# Side-chain swaps in a nanobody against an ADF-H domain protein

The target is an ADF-H domain-containing protein from Strongyloidea.

Target sequence: DCSIDEVREELPQQQPRFLLISYTLHHSDGRTSYPMCLVFYSPDGCSPELQMMYAGSRNNLVKECELTKNFEIRDAEELTKEYLDSKLS

Starting nanobody, numbered sequentially: QVKLQESGGGLVQPGESLTLSCAVSVRSFSVESMGWYRQAPGKQREMVASIDSDGYPTYLDSVKGRFTVSRDNTKNTVKLQMNSLKPEDTAIYYCNARPGIGRILIIYWGQGTQVTVSS

In silico complex, binder last:
Amino acid sequence: DCSIDEVREELPQQQPRFLLISYTLHHSDGRTSYPMCLVFYSPDGCSPELQMMYAGSRNNLVKECELTKNFEIRDAEELTKEYLDSKLS
Amino acid sequence: QVKLQESGGGLVQPGESLTLSCAVSVRSFSVESMGWYRQAPGKQREMVASIDSDGYPTYLDSVKGRFTVSRDNTKNTVKLQMNSLKPEDTAIYYCNARPGIGRILIIYWGQGTQVTVSS
Repeated sequence: DCSIDEVREELPQQQPRFLLISYTLHHSDGRTSYPMCLVFYSPDGCSPELQMMYAGSRNNLVKECELTKNFEIRDAEELTKEYLDSKLS
Repeated sequence: QVKLQESGGGLVQPGESLTLSCAVSVRSFSVESMGWYRQAPGKQREMVASIDSDGYPTYLDSVKGRFTVSRDNTKNTVKLQMNSLKPEDTAIYYCNARPGIGRILIIYWGQGTQVTVSS
């Protein structure tokens, strides 16, 4: 079981990753929902070949998982609760 | 981290069988469902089979009765037994995993495994 903070700490400096997230979103009316999204982590330090391979797979993954939301980050520090709250509300 | 590794593909004759396997390397996660999809050249990707955490399978209509998906809870693997293979089953097969509610998967995506059924 991993928190957003733990995931951020595990992201490699020079390798891309896909994050498939069932995010716990707390709404102002007291409801909790679990929107699903994809975050493509594509750090500046990874090889262009690896970046292209992951970028080429992104659309297939979004379609296969029937996701309505997907986002790209280039720096692990962008992966925060505030970021996801903003993107998914 | 989750690493998805597909194996078991190959070249076979019509009517023969193959077993595909996908191992999931995990540090810490809960997987709600696992499954298989395939894509042939020039064709749209299609979901072939999936199996939820309770072991309940779902299949593409064209493979029902021929393919069986199963899940080994002790090794976090999903398998696809493919019997009575036909040339139209020729494709690259990929596995997938869906996180449990409120969970995150960090995915190392595999290259898939090629299945070729000669005509």

All structures and binding effects here are computed predictions, not measurements.

## Trial 1: I106V

The starting design is the first baseline. Its CDR3 residue I106 rests against target V7, R17 and L19. Is I106V likely to reinforce the interaction?

Result: No, it is likely left as is. Valine reaches the same residues, so isoleucine's extra carbon seems dispensable.

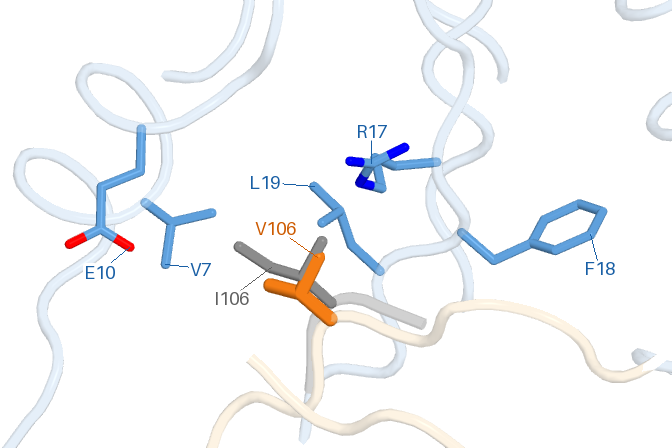
I106V near target V7, R17 and L19, with the old side chain gray, the new one orange and target residues blue. Dashes in these pictures mark polar contacts in a single prediction; the text goes by what most predictions agree on, which may be fewer bonds.

## Trial 2: I106V and I107M

Binder I107 pairs its backbone with target F18 and touches L20. With I106V and I107M together, does the variant or the baseline bind more strongly?

Result: The baseline, by a wide predicted margin. The variant has no reliable placement. Since I106V alone is tolerated, suspicion falls on methionine, which may support strand pairing less well than β-branched isoleucine.

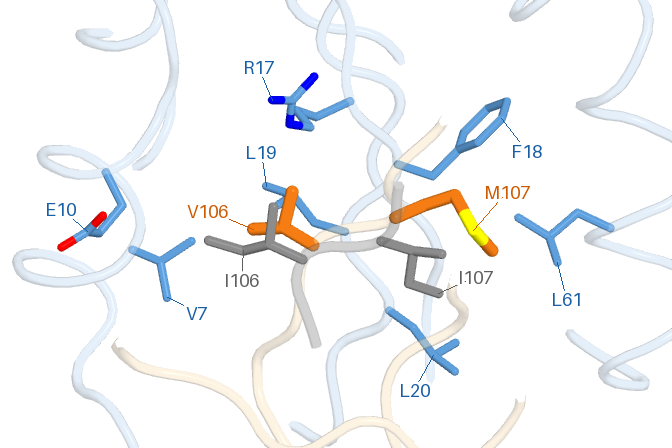
I106V and I107M near target V7, R17, F18 and L20.

## Trial 3: G102A

The backbone of G102, in CDR3, hydrogen-bonds to target S22. Can G102A be regarded as beneficial for engagement?

Result: No, it is predicted to be highly detrimental. No trustworthy pose emerges. The loop may need a bend that only glycine makes easily, or lack room for a side chain.

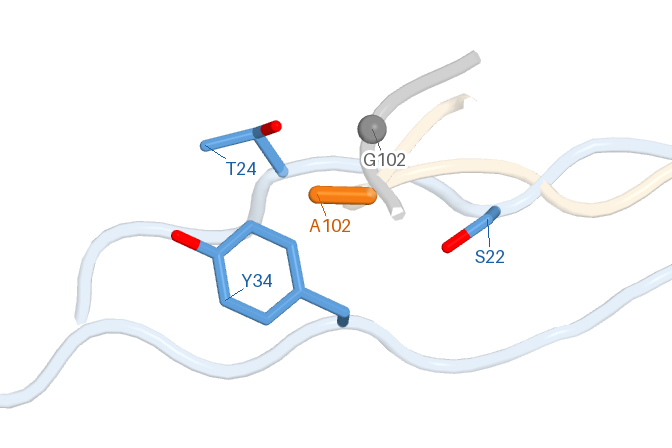
G102A laid onto the baseline's pose, near target S22, T24 and Y34.

## Trial 4: I104L

Binder I104 nestles against target I4 and V7, on a helix, and I21, on a strand. Would I104L strengthen the grip?

Result: No, the modelled grip weakens, and the pose becomes uncertain. Leucine is similarly hydrophobic but branches differently, suggesting that shape matters here.

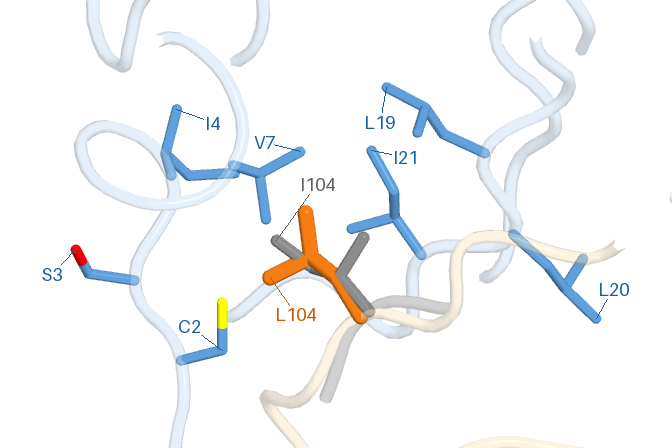
I104L near target I4, V7 and I21.

## Trial 5: R103T and I107F

Binder R103 forms a salt bridge with target D1 and a backbone bond with S22, while I107 lies along target F18 and L20. How do R103T and I107F alter recognition?

Result: Predicted recognition worsens, with no dependable pose. Threonine gives up the charge and phenylalanine adds bulk, but their effects cannot be separated.

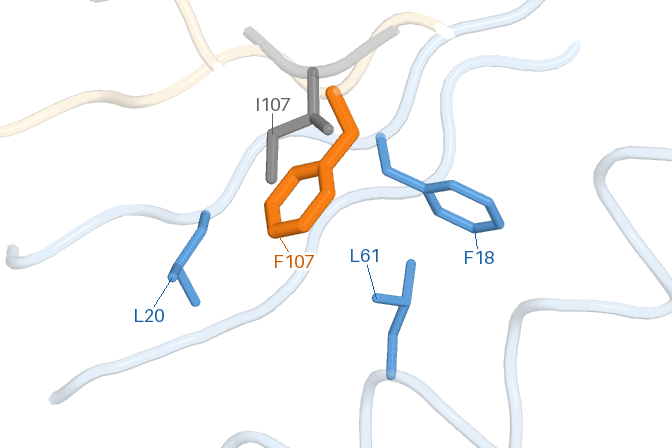
I107F near target F18, L20 and L61.

## Trial 6: G102Q and R103T

Binder G102 and R103 both hydrogen-bond to target S22. Are G102Q and R103T likely to reinforce the interaction?

Result: No, it is likely severely undermined, and the binder's position is unresolved. Losing glycine could suffice, as G102A suggests, though threonine may contribute.

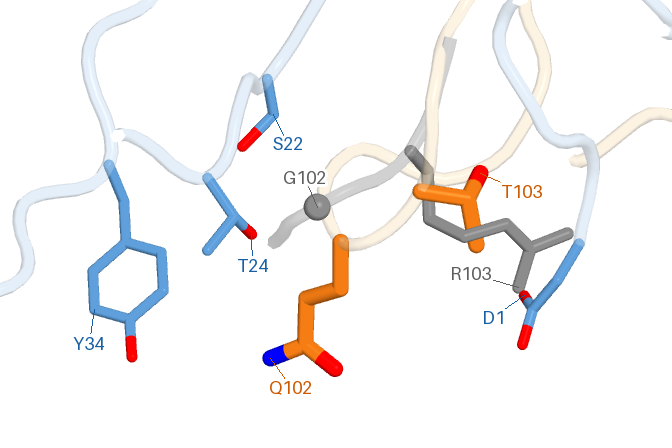
G102Q and R103T near target D1, S22 and Y34.

## Trial 7: I104N

Binder I104 covers the nonpolar target trio I4, V7 and I21. Which binds more strongly, I104N or the baseline?

Result: The baseline is predicted to bind far more strongly. The variant finds no convincing pose. A polar amide probably suits this oily patch poorly, which would explain a larger loss than with leucine.

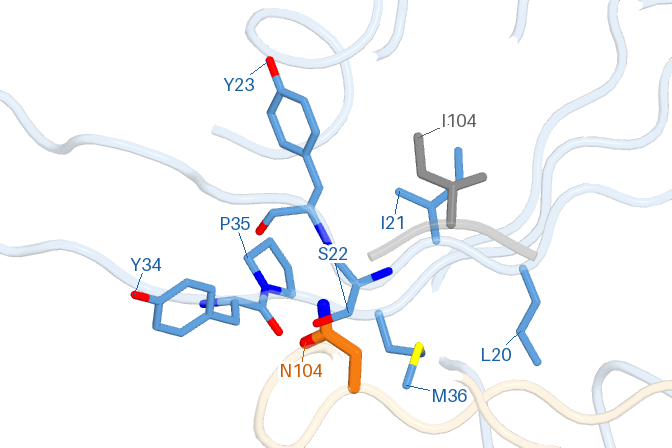
I104N laid onto the baseline's pose, near target L20, I21 and S22.

## Trial 8: I101L and R103P

In CDR3, I101 leans on Y34 in a target loop, and R103 pairs with the backbone of target S22. Can I101L with R103P be considered beneficial?

Result: No, the pair is computed to be very detrimental, leaving no credible pose. Proline lacks the backbone NH used in strand pairing, a plausible cause, although leucine is not tested alone.

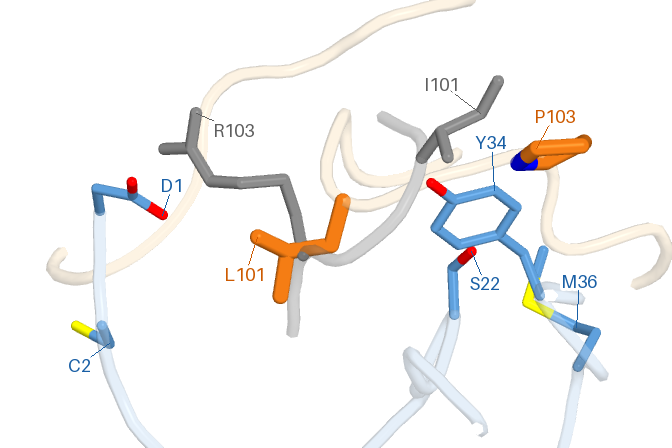
I101L and R103P laid onto the baseline's pose, near target D1, S22 and Y34.

## Trial 9: N96L and R103L

Binder N96, at the base of CDR3, hydrogen-bonds to target E64, and R103 pairs with target D1. Would N96L and R103L strengthen the grip?

Result: No, the predicted grip weakens sharply, and placement is unreliable. Both swaps offer a hydrocarbon to an acidic partner, so either could be responsible.

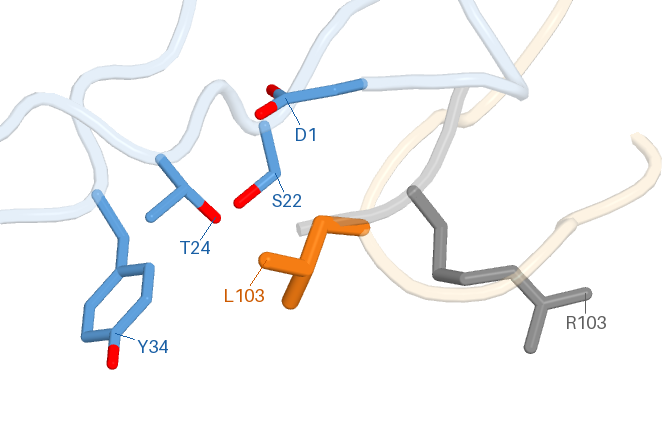
R103L near target D1, S22 and Y34.

## Trial 10: R103N and I106F

Binder R103 meets target D1 and S22, while I106 meets target V7, R17 and L19. How do R103N and I106F alter recognition?

Result: Predicted recognition is essentially unchanged. N103 loses the salt bridge but keeps the S22 backbone bond, and F106 retains isoleucine's partners.

The pose shifts: binder F29 reaches target E10 and binder R98 forms a salt bridge with E64, while framework Y37 and R45 leave that helix. These gains and losses may cancel.

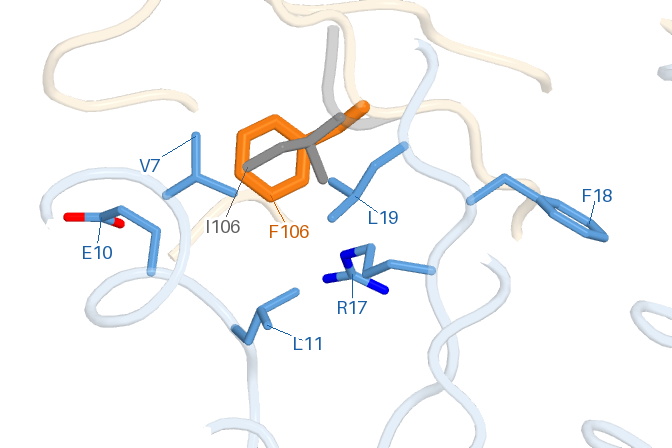
I106F near target V7, R17 and L19.

## Trial 11: S28T and R103Q

S28, in CDR1, hydrogen-bonds to the backbone of target D1, which also pairs with binder R103. Are S28T and R103Q likely to reinforce the interaction?

Result: No, it likely stays about the same. T28 makes no lasting contact, while Q103 hydrogen-bonds to D1 and keeps the S22 backbone bond. Position 103 apparently can manage without a charge.

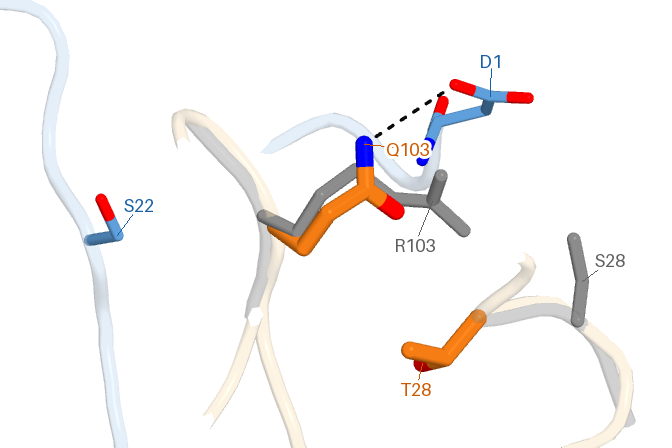
S28T and R103Q near target D1 and S22.

## Trial 12: I101F and I107Q

Binder I101 touches target Y34, and I107 touches target L20. Does the baseline or the variant with I101F and I107Q bind more strongly?

Result: The baseline appears far stronger in the prediction. The variant cannot be placed with confidence. Glutamine beside nonpolar L20 may be costly, but phenylalanine could also crowd the loop.

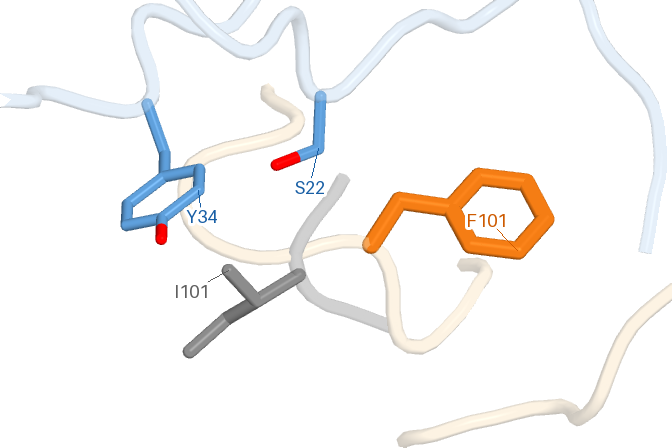
I101F laid onto the baseline's pose, near target S22 and Y34.

## Trial 13: N96K

Binder N96 hydrogen-bonds to E64 on a target helix. Can N96K be regarded as beneficial?

Result: No, it is predicted to be detrimental, with a doubtful pose. Despite its complementary charge, lysine may fit poorly where the short amide sits.

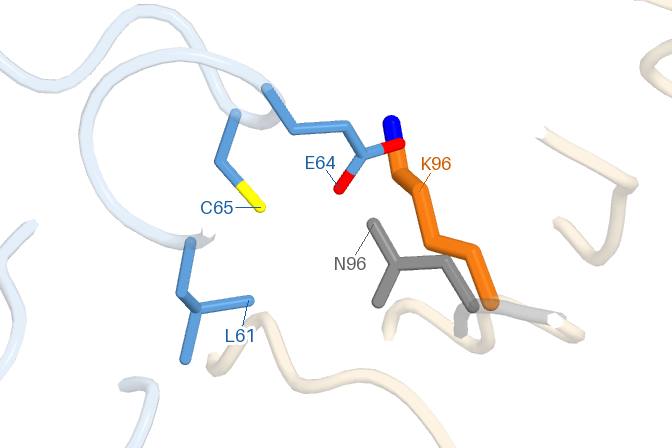
N96K laid onto the baseline's pose, near target L61, E64 and C65.

## Trial 14: L105V and I106Y

Binder L105 pairs its backbone with target L20, and I106 lies against target V7, R17 and L19. Would L105V and I106Y strengthen the grip?

Result: No, the modelled grip weakens, and no firm pose is found. Phenylalanine is accommodated at 106 in trial 10, so tyrosine's hydroxyl or the shorter valine at 105 seems a likelier cause than the ring.

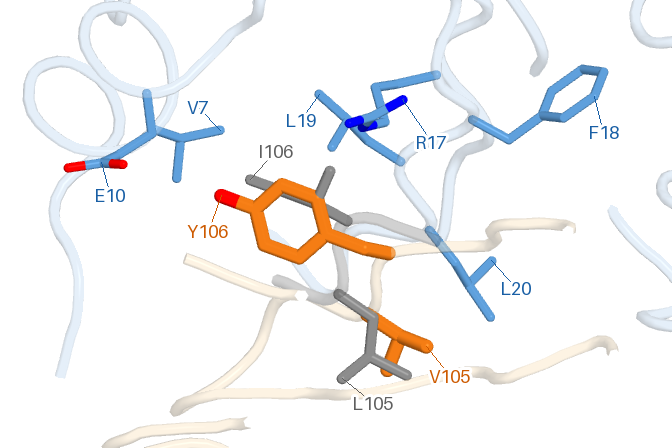
L105V and I106Y near target V7, R17, L19 and L20.

## Trial 15: I101P

Binder I101 rests on target Y34, just before G102 in CDR3. How does I101P alter recognition?

Result: Predicted recognition improves, and this variant becomes the baseline. P101 still touches Y34, while binder R98 loses its hydrogen bond to the backbone of target C65. The contacts do not explain the gain; proline may stiffen the loop in a useful shape.

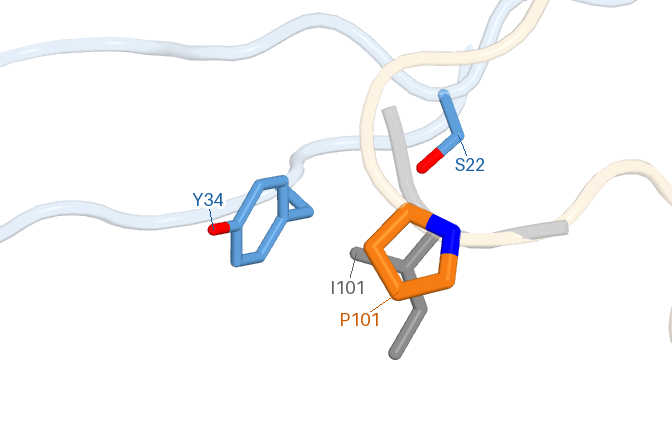
I101P near target S22 and Y34.

## Trial 16: P99A and Y108L

In CDR3, P99 sits against target L20 and M36, while Y108 touches and hydrogen-bonds to target R17. Are P99A and Y108L likely to reinforce the interaction?

Result: Yes, it is likely greatly reinforced, and both swaps join I101P in the baseline. A99 has no persistent contact, and L108 touches R17 without the hydrogen bond.

The binder repositions. Its Q1 and V2 backbones bond to target E10 and R17, and its F29 meets target E6. Binder P101 leaves Y34, Y37 leaves E64, and G102 loses its backbone pairing with S22. Smaller side chains may permit this new seating, but neither swap can be credited alone.

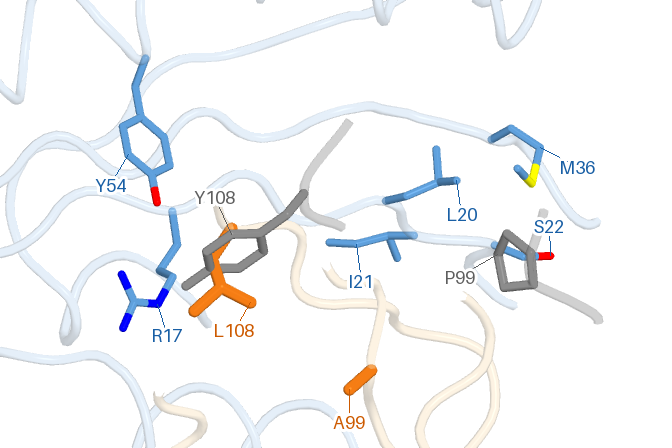
P99A and Y108L near target R17, L20 and M36.

## Trial 17: Y56H and T58R

Y56 and T58, in CDR2, make no sustained target contact. Which binds more strongly, the baseline or the variant with Y56H and T58R?

Result: Neither; their predicted binding looks equivalent, so the baseline stands. The new residues also stay clear of the target, which probably explains the tie.

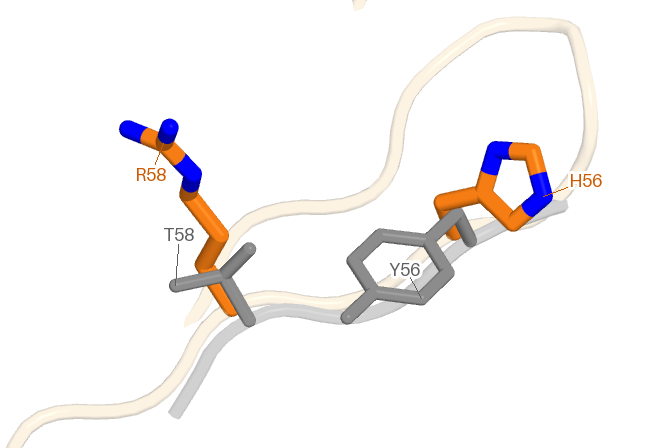
Y56H and T58R, with no target residue close enough to draw.

## What this target wants from a binder

The best design carries P99A, I101P and Y108L. Its predicted binding is far better than the starting design's, and its interface is modelled with moderate confidence.

Final sequence: QVKLQESGGGLVQPGESLTLSCAVSVRSFSVESMGWYRQAPGKQREMVASIDSDGYPTYLDSVKGRFTVSRDNTKNTVKLQMNSLKPEDTAIYYCNARAGPGRILIILWGQGTQVTVSS

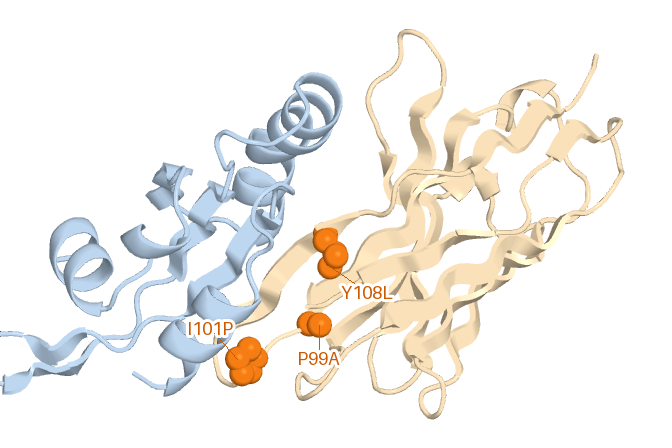
The final complex, with the target pale blue, the binder pale orange and the changed side chains as orange spheres.

The predictions favor a CDR3 that runs along the target's strand, with binder R103, L105 and I107 pairing with the backbones of target S22, L20 and F18. Between them, isoleucine at 104 suits the patch of target I4, V7 and I21. Position 106 accepts several hydrophobic sizes against target V7, R17 and L19, and 103 accepts arginine or, in the pairs tested, an amide.

They also favor proline at binder position 101, which ends up against target S3, E6 and V7, and alanine at 99 together with leucine at 108. Around this core, binder Q1, V2 and F29 meet target E10, R17 and E6, and binder R98 pairs with target E64. Framework R45, Y94 and W109 cover the target helix from M53 to L61.

The predictions argue against adding a side chain at binder position 102, placing leucine or asparagine at 104, or putting lysine at 96. Replacing I107 or putting proline at 103 also looks risky, though that evidence comes only from paired swaps.